Researcher: A helical arginine, surrounded by residues of both antibody chains, marks this site on DNA topoisomerase 1 (topA) from Thermoplasma acidophilum. The binder is an antibody Fv.

Target sequence: FRIIIAEKADAGRRIAYFLSGGQVKSHRAKGTSYLEFEYNGSKTYLIPLSGHIVEADFESGYSDWNKIDLSDLIDARIVKNIKNKVAYQTLQAFRGKVEEIVIATDYDREGELIGVEALDIIKEGKEEIRRAKFSAL

Starting design: VH: EVQLVQSGAEVKKPGATVKISCKVSGYTFTDYYIHWVQQAPGKGLEWMGRVDPYSGGTHYNQKFKDKATITADKSTDTAYMELSSLRSEDTAVYFCAREPYLRGYFDSWGQGTLVTVSS VL: DIQMTQSPSSVSASVGDRVTITCKASEDIHHYVAWYQQKPGKAPKLLIYAASSLQSGVPSRFSGSGSGTDFTLTISSLQPEDFATYYCQQSYDYTFGGGTKVEIK

Predicted starting complex, target first:
């Protein structure tokens, strides 16, 4: 089946409405949120994101800039903190189970970064990956 | 089994604030958006805005952006709408309604709350 | 915002009549329209969603049709309890039509 990654809930809904030939189903329970519909004979799931899923930070102990020796930052490890738990858990639930991933985030720097974040969470490397633009808003 | 129960009617003077509650039962509160809809006397329905009870995120009709503040309290399964700087044209019945996540329609409604603004 | 133009604004009808109410969207909304019934002093009640899907518990004399910009709610045989005001609503940004009051002739 196909996954579509959309930026923002309302944009994702508009894409699902535009593509669906039938009724769109919604799923929201216990840390997951997505839409389900048929498109071109294939089961399609759309995961709406609300901004960045993760953010880069240093490990604990390096976040207070006033107390850190700058030489310690050279040795600090950069970690990714989950910023959007629902988006993260939803993407994890689909990891390794999809044939095609469509990135439908905005065509700007932030949208491209959000798309990359989503791919890092969901893909295992065998999926067909596409980039799509939906100009109808 | 699904119920949205709103607080009772209010009579207010111009310039006052009112906070209307919408307590839900019979379903998982955080699975549905909560919307607010105005109906002025003898008029039709007008969408005001919504809250996502899971995240607290809101979206407003621009007409009501500076008038209404919509919130949700997950611990009490209750949504609220606060109306500020009340004027006589704010006299209306206010409904809460739920939307199945992103389905675009309101499948259950509260009974409505009449807010009367008079000097 | 997508505007919804509803007509007629009122209709006088008798029990047993076929009643047709129309709603026109200012742009293509595919099939994403809902229809509501509201009786005086009561909350609206969902009848139809996604243009033609009947809500659970709604009598089969109610039906919806249309796609794109033109939508229709039909009551095949009007009953006494159907005298009410009816509203369409588009699902993209939630605008309502102006309403149609169905009255006893």
């Amino acid at each position: 089946f196909r996954i579509i990654i959309a930026e923002k809930a309302d944009a994702g809904r508009r894409i699902a409405y535009f593509l669906s030939g039938g009724q769109v189903k919604s799923h929201r329970a216990k840390g997951t949120s997505y839409l389900e519909f048929e498109y071109n004979g294939s089961k399609t799931y759309l995961i709406p994101l609300s901004g960045h899923i993760v953010e880069a930070d240093f490990e604990s102990g390096y976040s207070d800039w006033n107390k850190i020796d700058l030489s310690d930052l050279i040795d600090a490890r950069i970690v990714k903190n989950i910023k959007n738990k629902v988006a993260y858990q939803t993407l994890q639930a689909f990891r390794g189970k999809v044939e095609e991933i469509v990135i439908a985030t905005d065509y700007d720097r932030e949208g491209e970064l959000i798309g990359v974040e989503a791919l890092d969470i969901i893909k295992e490397g065998k999926e067909e990956i596409r980039r799509a633009k939906f100009s109808a808003l | 089994e699904v119920q949205l129960v709103q607080s009772g009617a209010e009579v207010k003077k111009p310039g006052a604030t009112v906070k209307i509650s919408c307590k839900v039962s019979g379903y998982t509160f955080t699975d549905y958006y909560i919307h607010w809809v105005q109906q002025a006397p003898g008029k039709g329905l007008e969408w005001m805005g919504r809250v996502d009870p899971y995240s607290g995120g809101t979206h407003y009709n621009q007409k009501f952006k500076d008038k209404a503040t919509i919130t949700a309290d997950k611990s009490t399964d209750t949504a609220y709408m606060e109306l500020s700087s009340l004027r006589s044209e704010d006299t209306a019945v206010y409904f809460c309604a739920r939307e199945p996540y992103l389905r675009g329609y309101f499948d259950s409604w509260g009974q409505g709350t009449l807010v009367t603004v008079s000097s | 915002d997508i505007q919804m133009t509803q007509s007629p604004s009122s209709v006088s009808a008798s029990v047993g009549d076929r009643v047709t109410i129309t709603c026109k969207a200012s742009e293509d909304i595919h099939h994403y329209v809902a229809w509501y019934q509201q009786k005086p002093g009561k909350a609206p009640k969902l009848l139809i969603y996604a243009a033609s899907s009947l809500q659970s518990g709604v009598p089969s004399r109610f039906s919806g049709s249309g796609s794109g910009t033109d939508f229709t709610l039909t009551i095949s045989s009007l009953q006494p309890e159907d005298f009410a005001t009816y509203y369409c609503q588009q699902s993209y940004d939630y605008t309502f039509g102006g309403g149609t009051k169905v009255e006893i002739k």

How do they meet?

Modeller: Every structure and effect on binding here is a computational prediction, not a measurement. HC and LC mark the binder's heavy- and light-chain residues, numbered sequentially along each chain; unprefixed residues are the target's. Your arginine, R13, forms a salt bridge with HC E99. Nearby, D10 pairs with HC R50, while Y17 and F18 meet light-chain rings. On a strand, R28 pairs with HC D52. Each mutant is compared with the parent sequence, the best design so far.

Researcher: With HC H59→Y/HC L102→Y, is predicted binding tightened or loosened?

Modeller: Greatly loosened, by the look of it. In the parent sequence, HC H59 only grazes D10, whereas HC L102 in CDR-H3 nestles against A9, R13 and L35, its backbone hydrogen-bonded to Y17. The mutant has no reliable pose. Tyrosine may be too bulky between helix and strand, but the two changes cannot be separated.

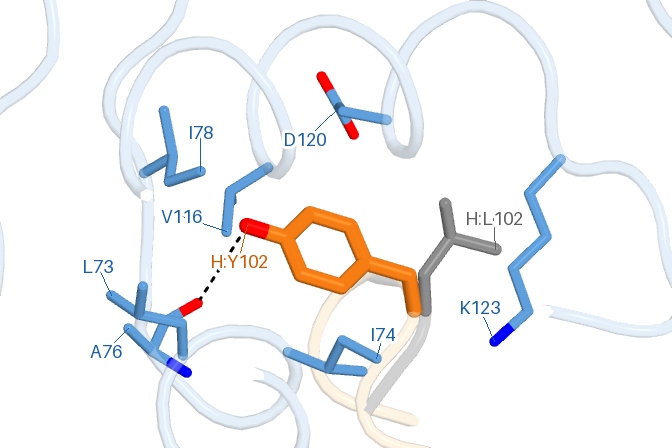
HC L102→Y, with the parent overlaid on the mutant's pose, shows the old side chain in gray, the new in orange and target residues including L73, I74 and V116 in blue. The close-ups each come from a single predicted structure, whose polar contacts are dashed; the text follows the consensus of the predictions, so the two can differ.

Researcher: What's the expected effect of LC S53→T on binding?

Modeller: Neutral. This CDR-L2 serine brushes Q23 in a target loop, and threonine makes no lasting contact. Elsewhere, contacts come and go: LC E27 gains a salt bridge with R14, for example, while LC H30 leaves F18. The position looks peripheral, and the parent sequence stays.

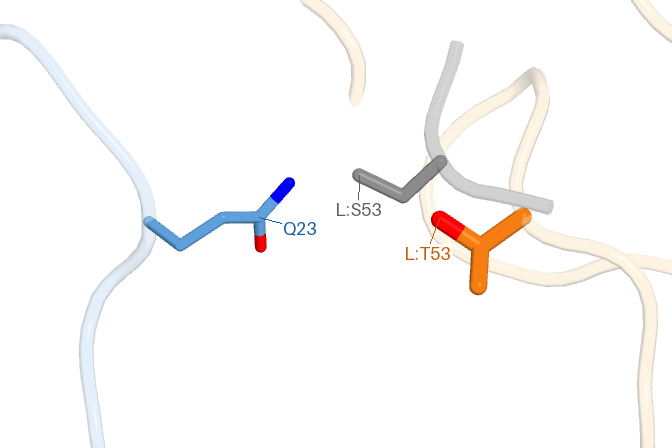
LC S53→T is shown beside target Q23.

Researcher: How does HC P100→A/LC H30→V fare against the target, compared with the parent sequence?

Modeller: It is predicted to fare far worse, and cannot be placed with confidence. HC P100 hardly reaches S26, but proline restricts the backbone and may shape CDR-H3. LC H30 in CDR-L1 rests on F18, which a shorter valine might not reach. Either loss could be responsible.

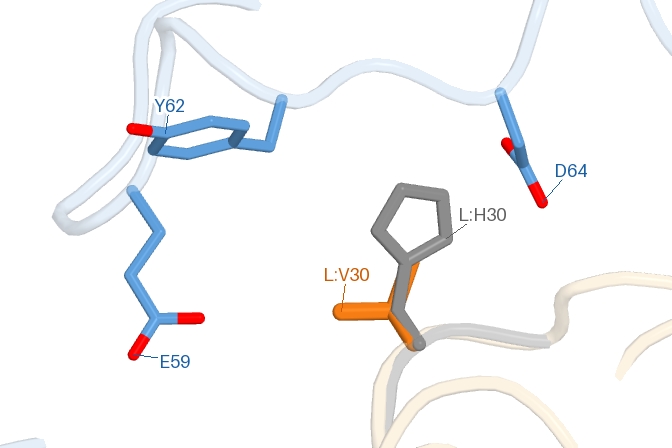
LC H30→V is shown with target E59, Y62 and D64, the parent overlaid on the mutant's pose.

Researcher: Does HC H59→R/LC H31→Q tighten or loosen modelled binding?

Modeller: It appears to tighten it. Where histidine only skimmed D10, HC R59 in CDR-H2 lies against it and forms a salt bridge, despite the like charge of R13 nearby. LC Q31 grazes G21 and G22, much as histidine grazed S20 and G22, and LC E27 picks up a salt bridge with R14. A long cation reaching the aspartate is a plausible explanation, though neither change is tested alone. Both enter the parent sequence.

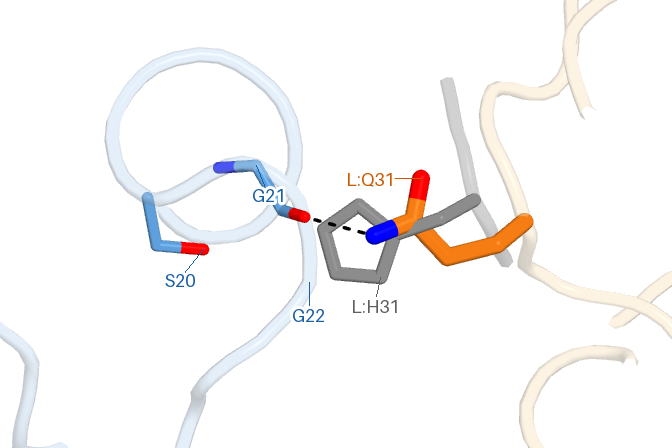
LC H31→Q is shown beside target S20, G21 and G22.

Researcher: What's the predicted effect of HC R50→H on binding?

Modeller: Strongly negative. HC R50, also in CDR-H2, forms its own salt bridge with D10, and with histidine no dependable pose emerges. Histidine is shorter and mostly uncharged, so it probably cannot keep that pairing. HC R59 apparently does not compensate.

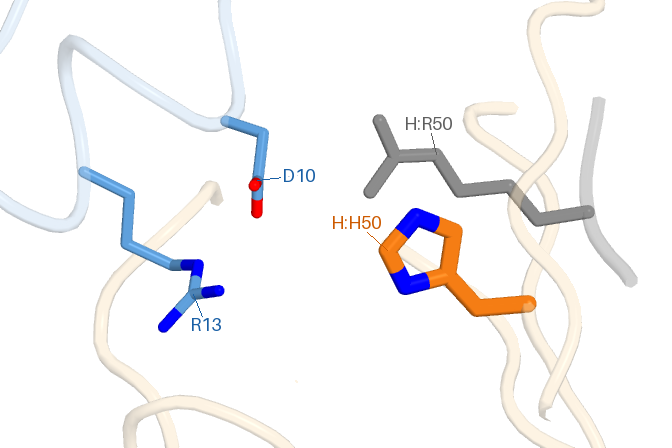
HC R50→H is shown with target D10 and R13.

Researcher: How does HC L102→V compare with the parent sequence?

Modeller: It fares far worse in the prediction. Leucine spans the space between A9 and R13 on the helix and L35 on a strand, whereas the valine mutant finds no convincing fit. Valine is also hydrophobic, but shorter and branched next to the backbone, which suggests that reach and shape matter here.

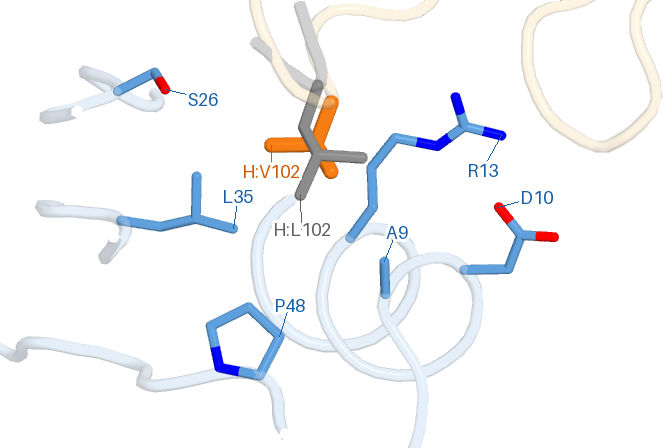
HC L102→V is shown among target residues including A9, R13, L35 and P48.

Researcher: With HC D52→Y/HC Y101→Q, is binding expected to tighten or loosen?

Modeller: To loosen sharply, leaving the pose uncertain. One change removes the CDR-H2 carboxylate that pairs with R28. The other removes the CDR-H3 ring lying against R28 and S33, at a residue whose backbone hydrogen-bonds to S26. Both plausibly weaken the hold on the strands, in unknown proportions.

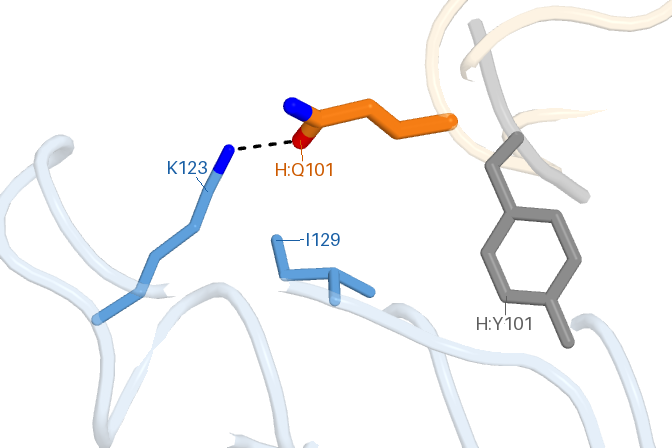
HC Y101→Q is shown with target K123 and I129, the parent overlaid on the mutant's pose.

Researcher: And the computed effect of HC D31→S, briefly?

Modeller: Negative, by a wide margin. HC D31 in CDR-H1 sits against R28, and the serine mutant has no trustworthy placement. That modest contact does not fully explain so large a drop. The aspartate has no modelled salt bridge, though its negative charge may still suit the surroundings of R28 and K30.

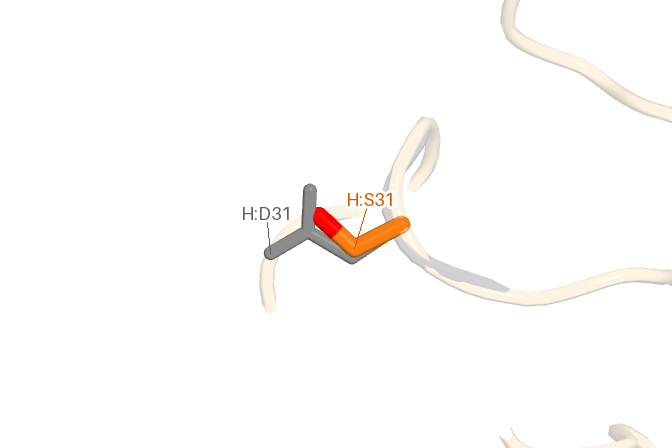
HC D31→S is shown with the parent overlaid on the mutant's pose and no target residue near enough to draw.

Researcher: How does HC G57→E/LC H30→Y fare beside the parent sequence?

Modeller: Slightly better, according to the prediction. HC G57 in CDR-H2 has no stable contact, whereas glutamate reaches S50 in a target loop and hydrogen-bonds to it. LC Y30 keeps histidine's contact with F18 and spreads its larger ring onto Y17 and G21. Either could supply the small gain, and both are carried forward.

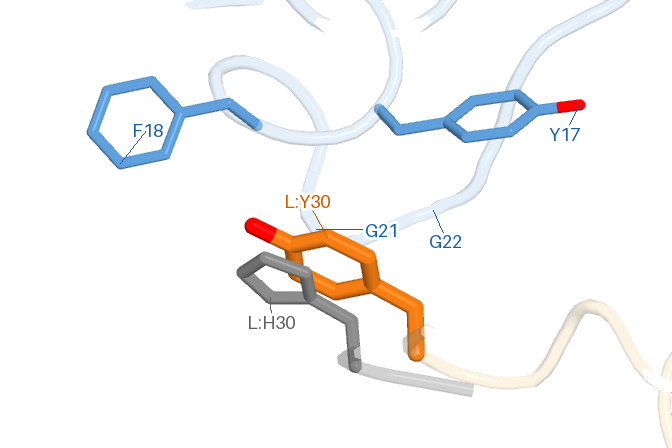
LC H30→Y is shown with target Y17, F18, G21 and G22.

Researcher: Is modelled binding tighter or looser with HC E57→G/LC Y30→Q?

Modeller: Much looser, it seems, with no settled pose. The changes remove the side chain bonded to S50 and the ring covering Y17, F18 and G21. The previous parent sequence also has HC G57 and ranks only slightly lower, and this mutant differs from it solely by glutamine replacing LC H30. That points to the glutamine, probably because this aromatic patch favors a ring.

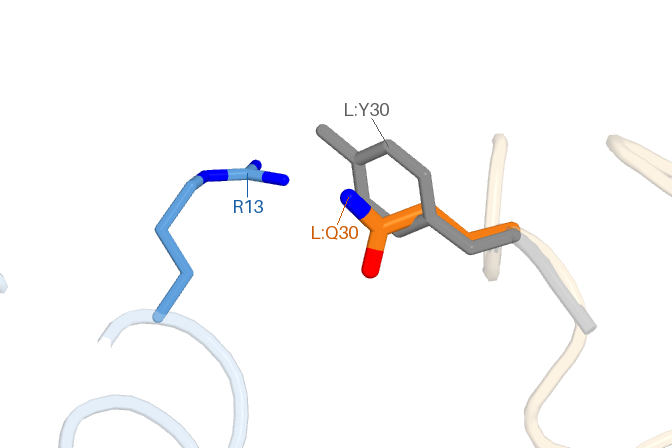
LC Y30→Q is shown with target R13, the parent overlaid on the mutant's pose.

Researcher: What effect is HC E57→G/LC Q31→I predicted to have on binding?

Modeller: A very negative one. In the parent sequence, LC Q31 in CDR-L1 now lies against G22 and hydrogen-bonds to its backbone, a bond that isoleucine's side chain cannot make. The partner for S50 also goes, and no clear pose remains. Since HC G57 is tolerated earlier, I suspect the isoleucine, although it is not isolated.

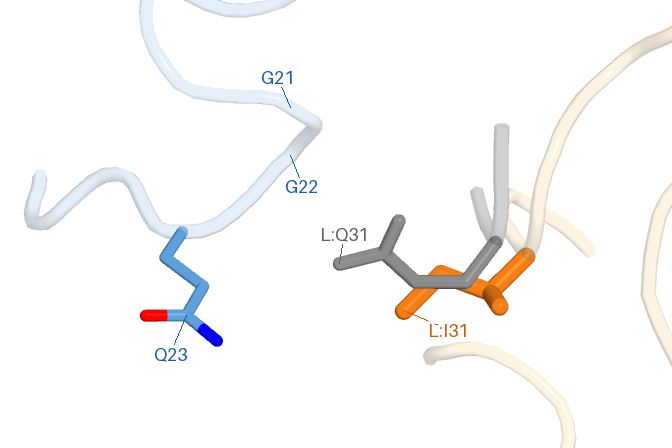
LC Q31→I is shown beside target G21, G22 and Q23.

Researcher: How does HC E57→G/LC S91→K fare by comparison?

Modeller: Far worse, as modelled, and its placement is unreliable. LC S91 in CDR-L3 sits close enough to hydrogen-bond to R13 through its backbone. A long, positive lysine could crowd that spot and repel the arginine, though losing the bond from HC E57 to S50 may contribute.

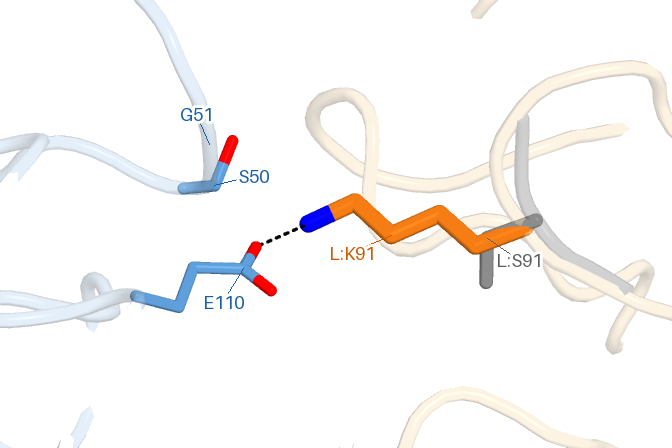
LC S91→K is shown with target S50, G51 and E110, the parent overlaid on the mutant's pose.

Researcher: With HC Y101→F, is predicted binding tightened or loosened?

Modeller: Seemingly neither. Phenylalanine keeps the backbone hydrogen bond to S26 and the packing against R28 and S33, so the hydroxyl looks dispensable. Contacts appear elsewhere, including a hydrogen bond from HC Y54 to Q89, without a clear benefit. The parent sequence keeps tyrosine.

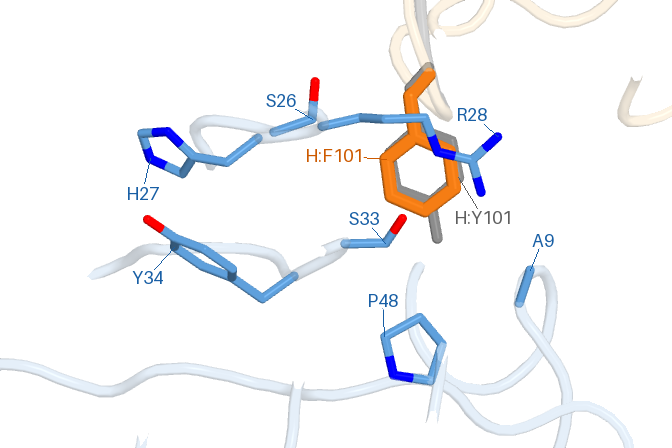
HC Y101→F is shown among target residues including S26, R28 and S33.

Researcher: What's the expected effect of HC Y101→W on binding?

Modeller: Positive. Tryptophan gives up the backbone hydrogen bond to S26, but covers S26, H27, Y34, L35 and P48 as well as R28 and S33. HC D31 also gains a hydrogen bond to the K30 backbone. The broader ring presumably fits the face of the strands well enough to outweigh some losses: HC L102 packing with L35, LC Q31 packing with G22, and the hydrogen bond from LC Y94 to R13. This change is kept.

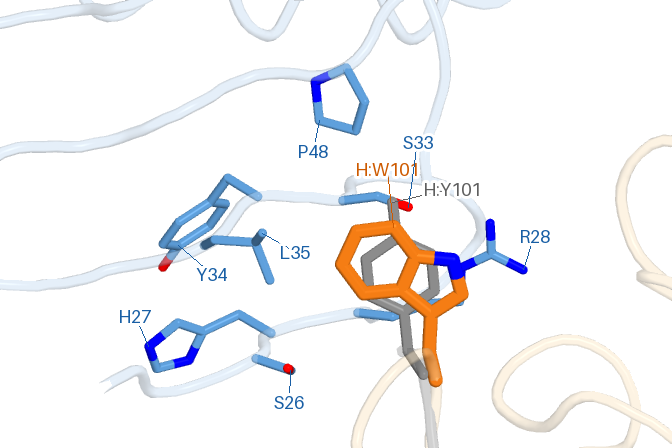
HC Y101→W is shown with target S26, H27, R28, S33, Y34, L35 and P48.

Researcher: Which design ranks highest overall?

Modeller: The one carrying HC G57→E/HC H59→R/HC Y101→W/LC H30→Y/LC H31→Q. It ranks far above the start, and its predicted interface is moderately confident.

Final design: VH: EVQLVQSGAEVKKPGATVKISCKVSGYTFTDYYIHWVQQAPGKGLEWMGRVDPYSGETRYNQKFKDKATITADKSTDTAYMELSSLRSEDTAVYFCAREPWLRGYFDSWGQGTLVTVSS VL: DIQMTQSPSSVSASVGDRVTITCKASEDIYQYVAWYQQKPGKAPKLLIYAASSLQSGVPSRFSGSGSGTDFTLTISSLQPEDFATYYCQQSYDYTFGGGTKVEIK

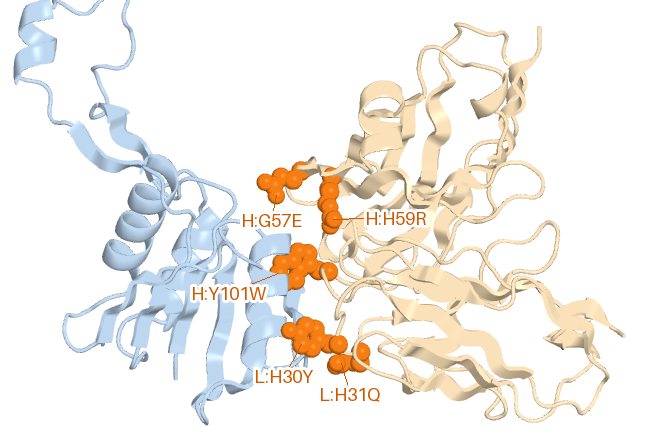
The whole final complex is shown with the target in pale blue, the binder in pale orange and side chains that differ from the start as orange spheres.

Researcher: What does this target want from a binder?

Modeller: Along the helix, the predictions favor complementary charges: HC R50 and probably HC R59 for D10, with HC E99 facing R13. Beside them, they favor leucine at HC 102, against A9 and R13. The strands suit an aromatic at HC 101, with tryptophan the best of those tried, and acidic HC D31 and HC D52 near R28. On the light chain, they favor a ring at LC 30 beside Y17 and, less certainly, a hydrogen-bond donor at LC 31 for the G22 backbone and a small residue at LC 91. The case for HC E57 is weaker, as its bond to S50 is absent from the final model.

The predictions argue against histidine at HC 50, valine at HC 102, serine at HC 31 and glutamine at LC 30. Paired changes also cast doubt on tyrosine at HC 52 or HC 102, glutamine at HC 101, isoleucine at LC 31 and lysine at LC 91.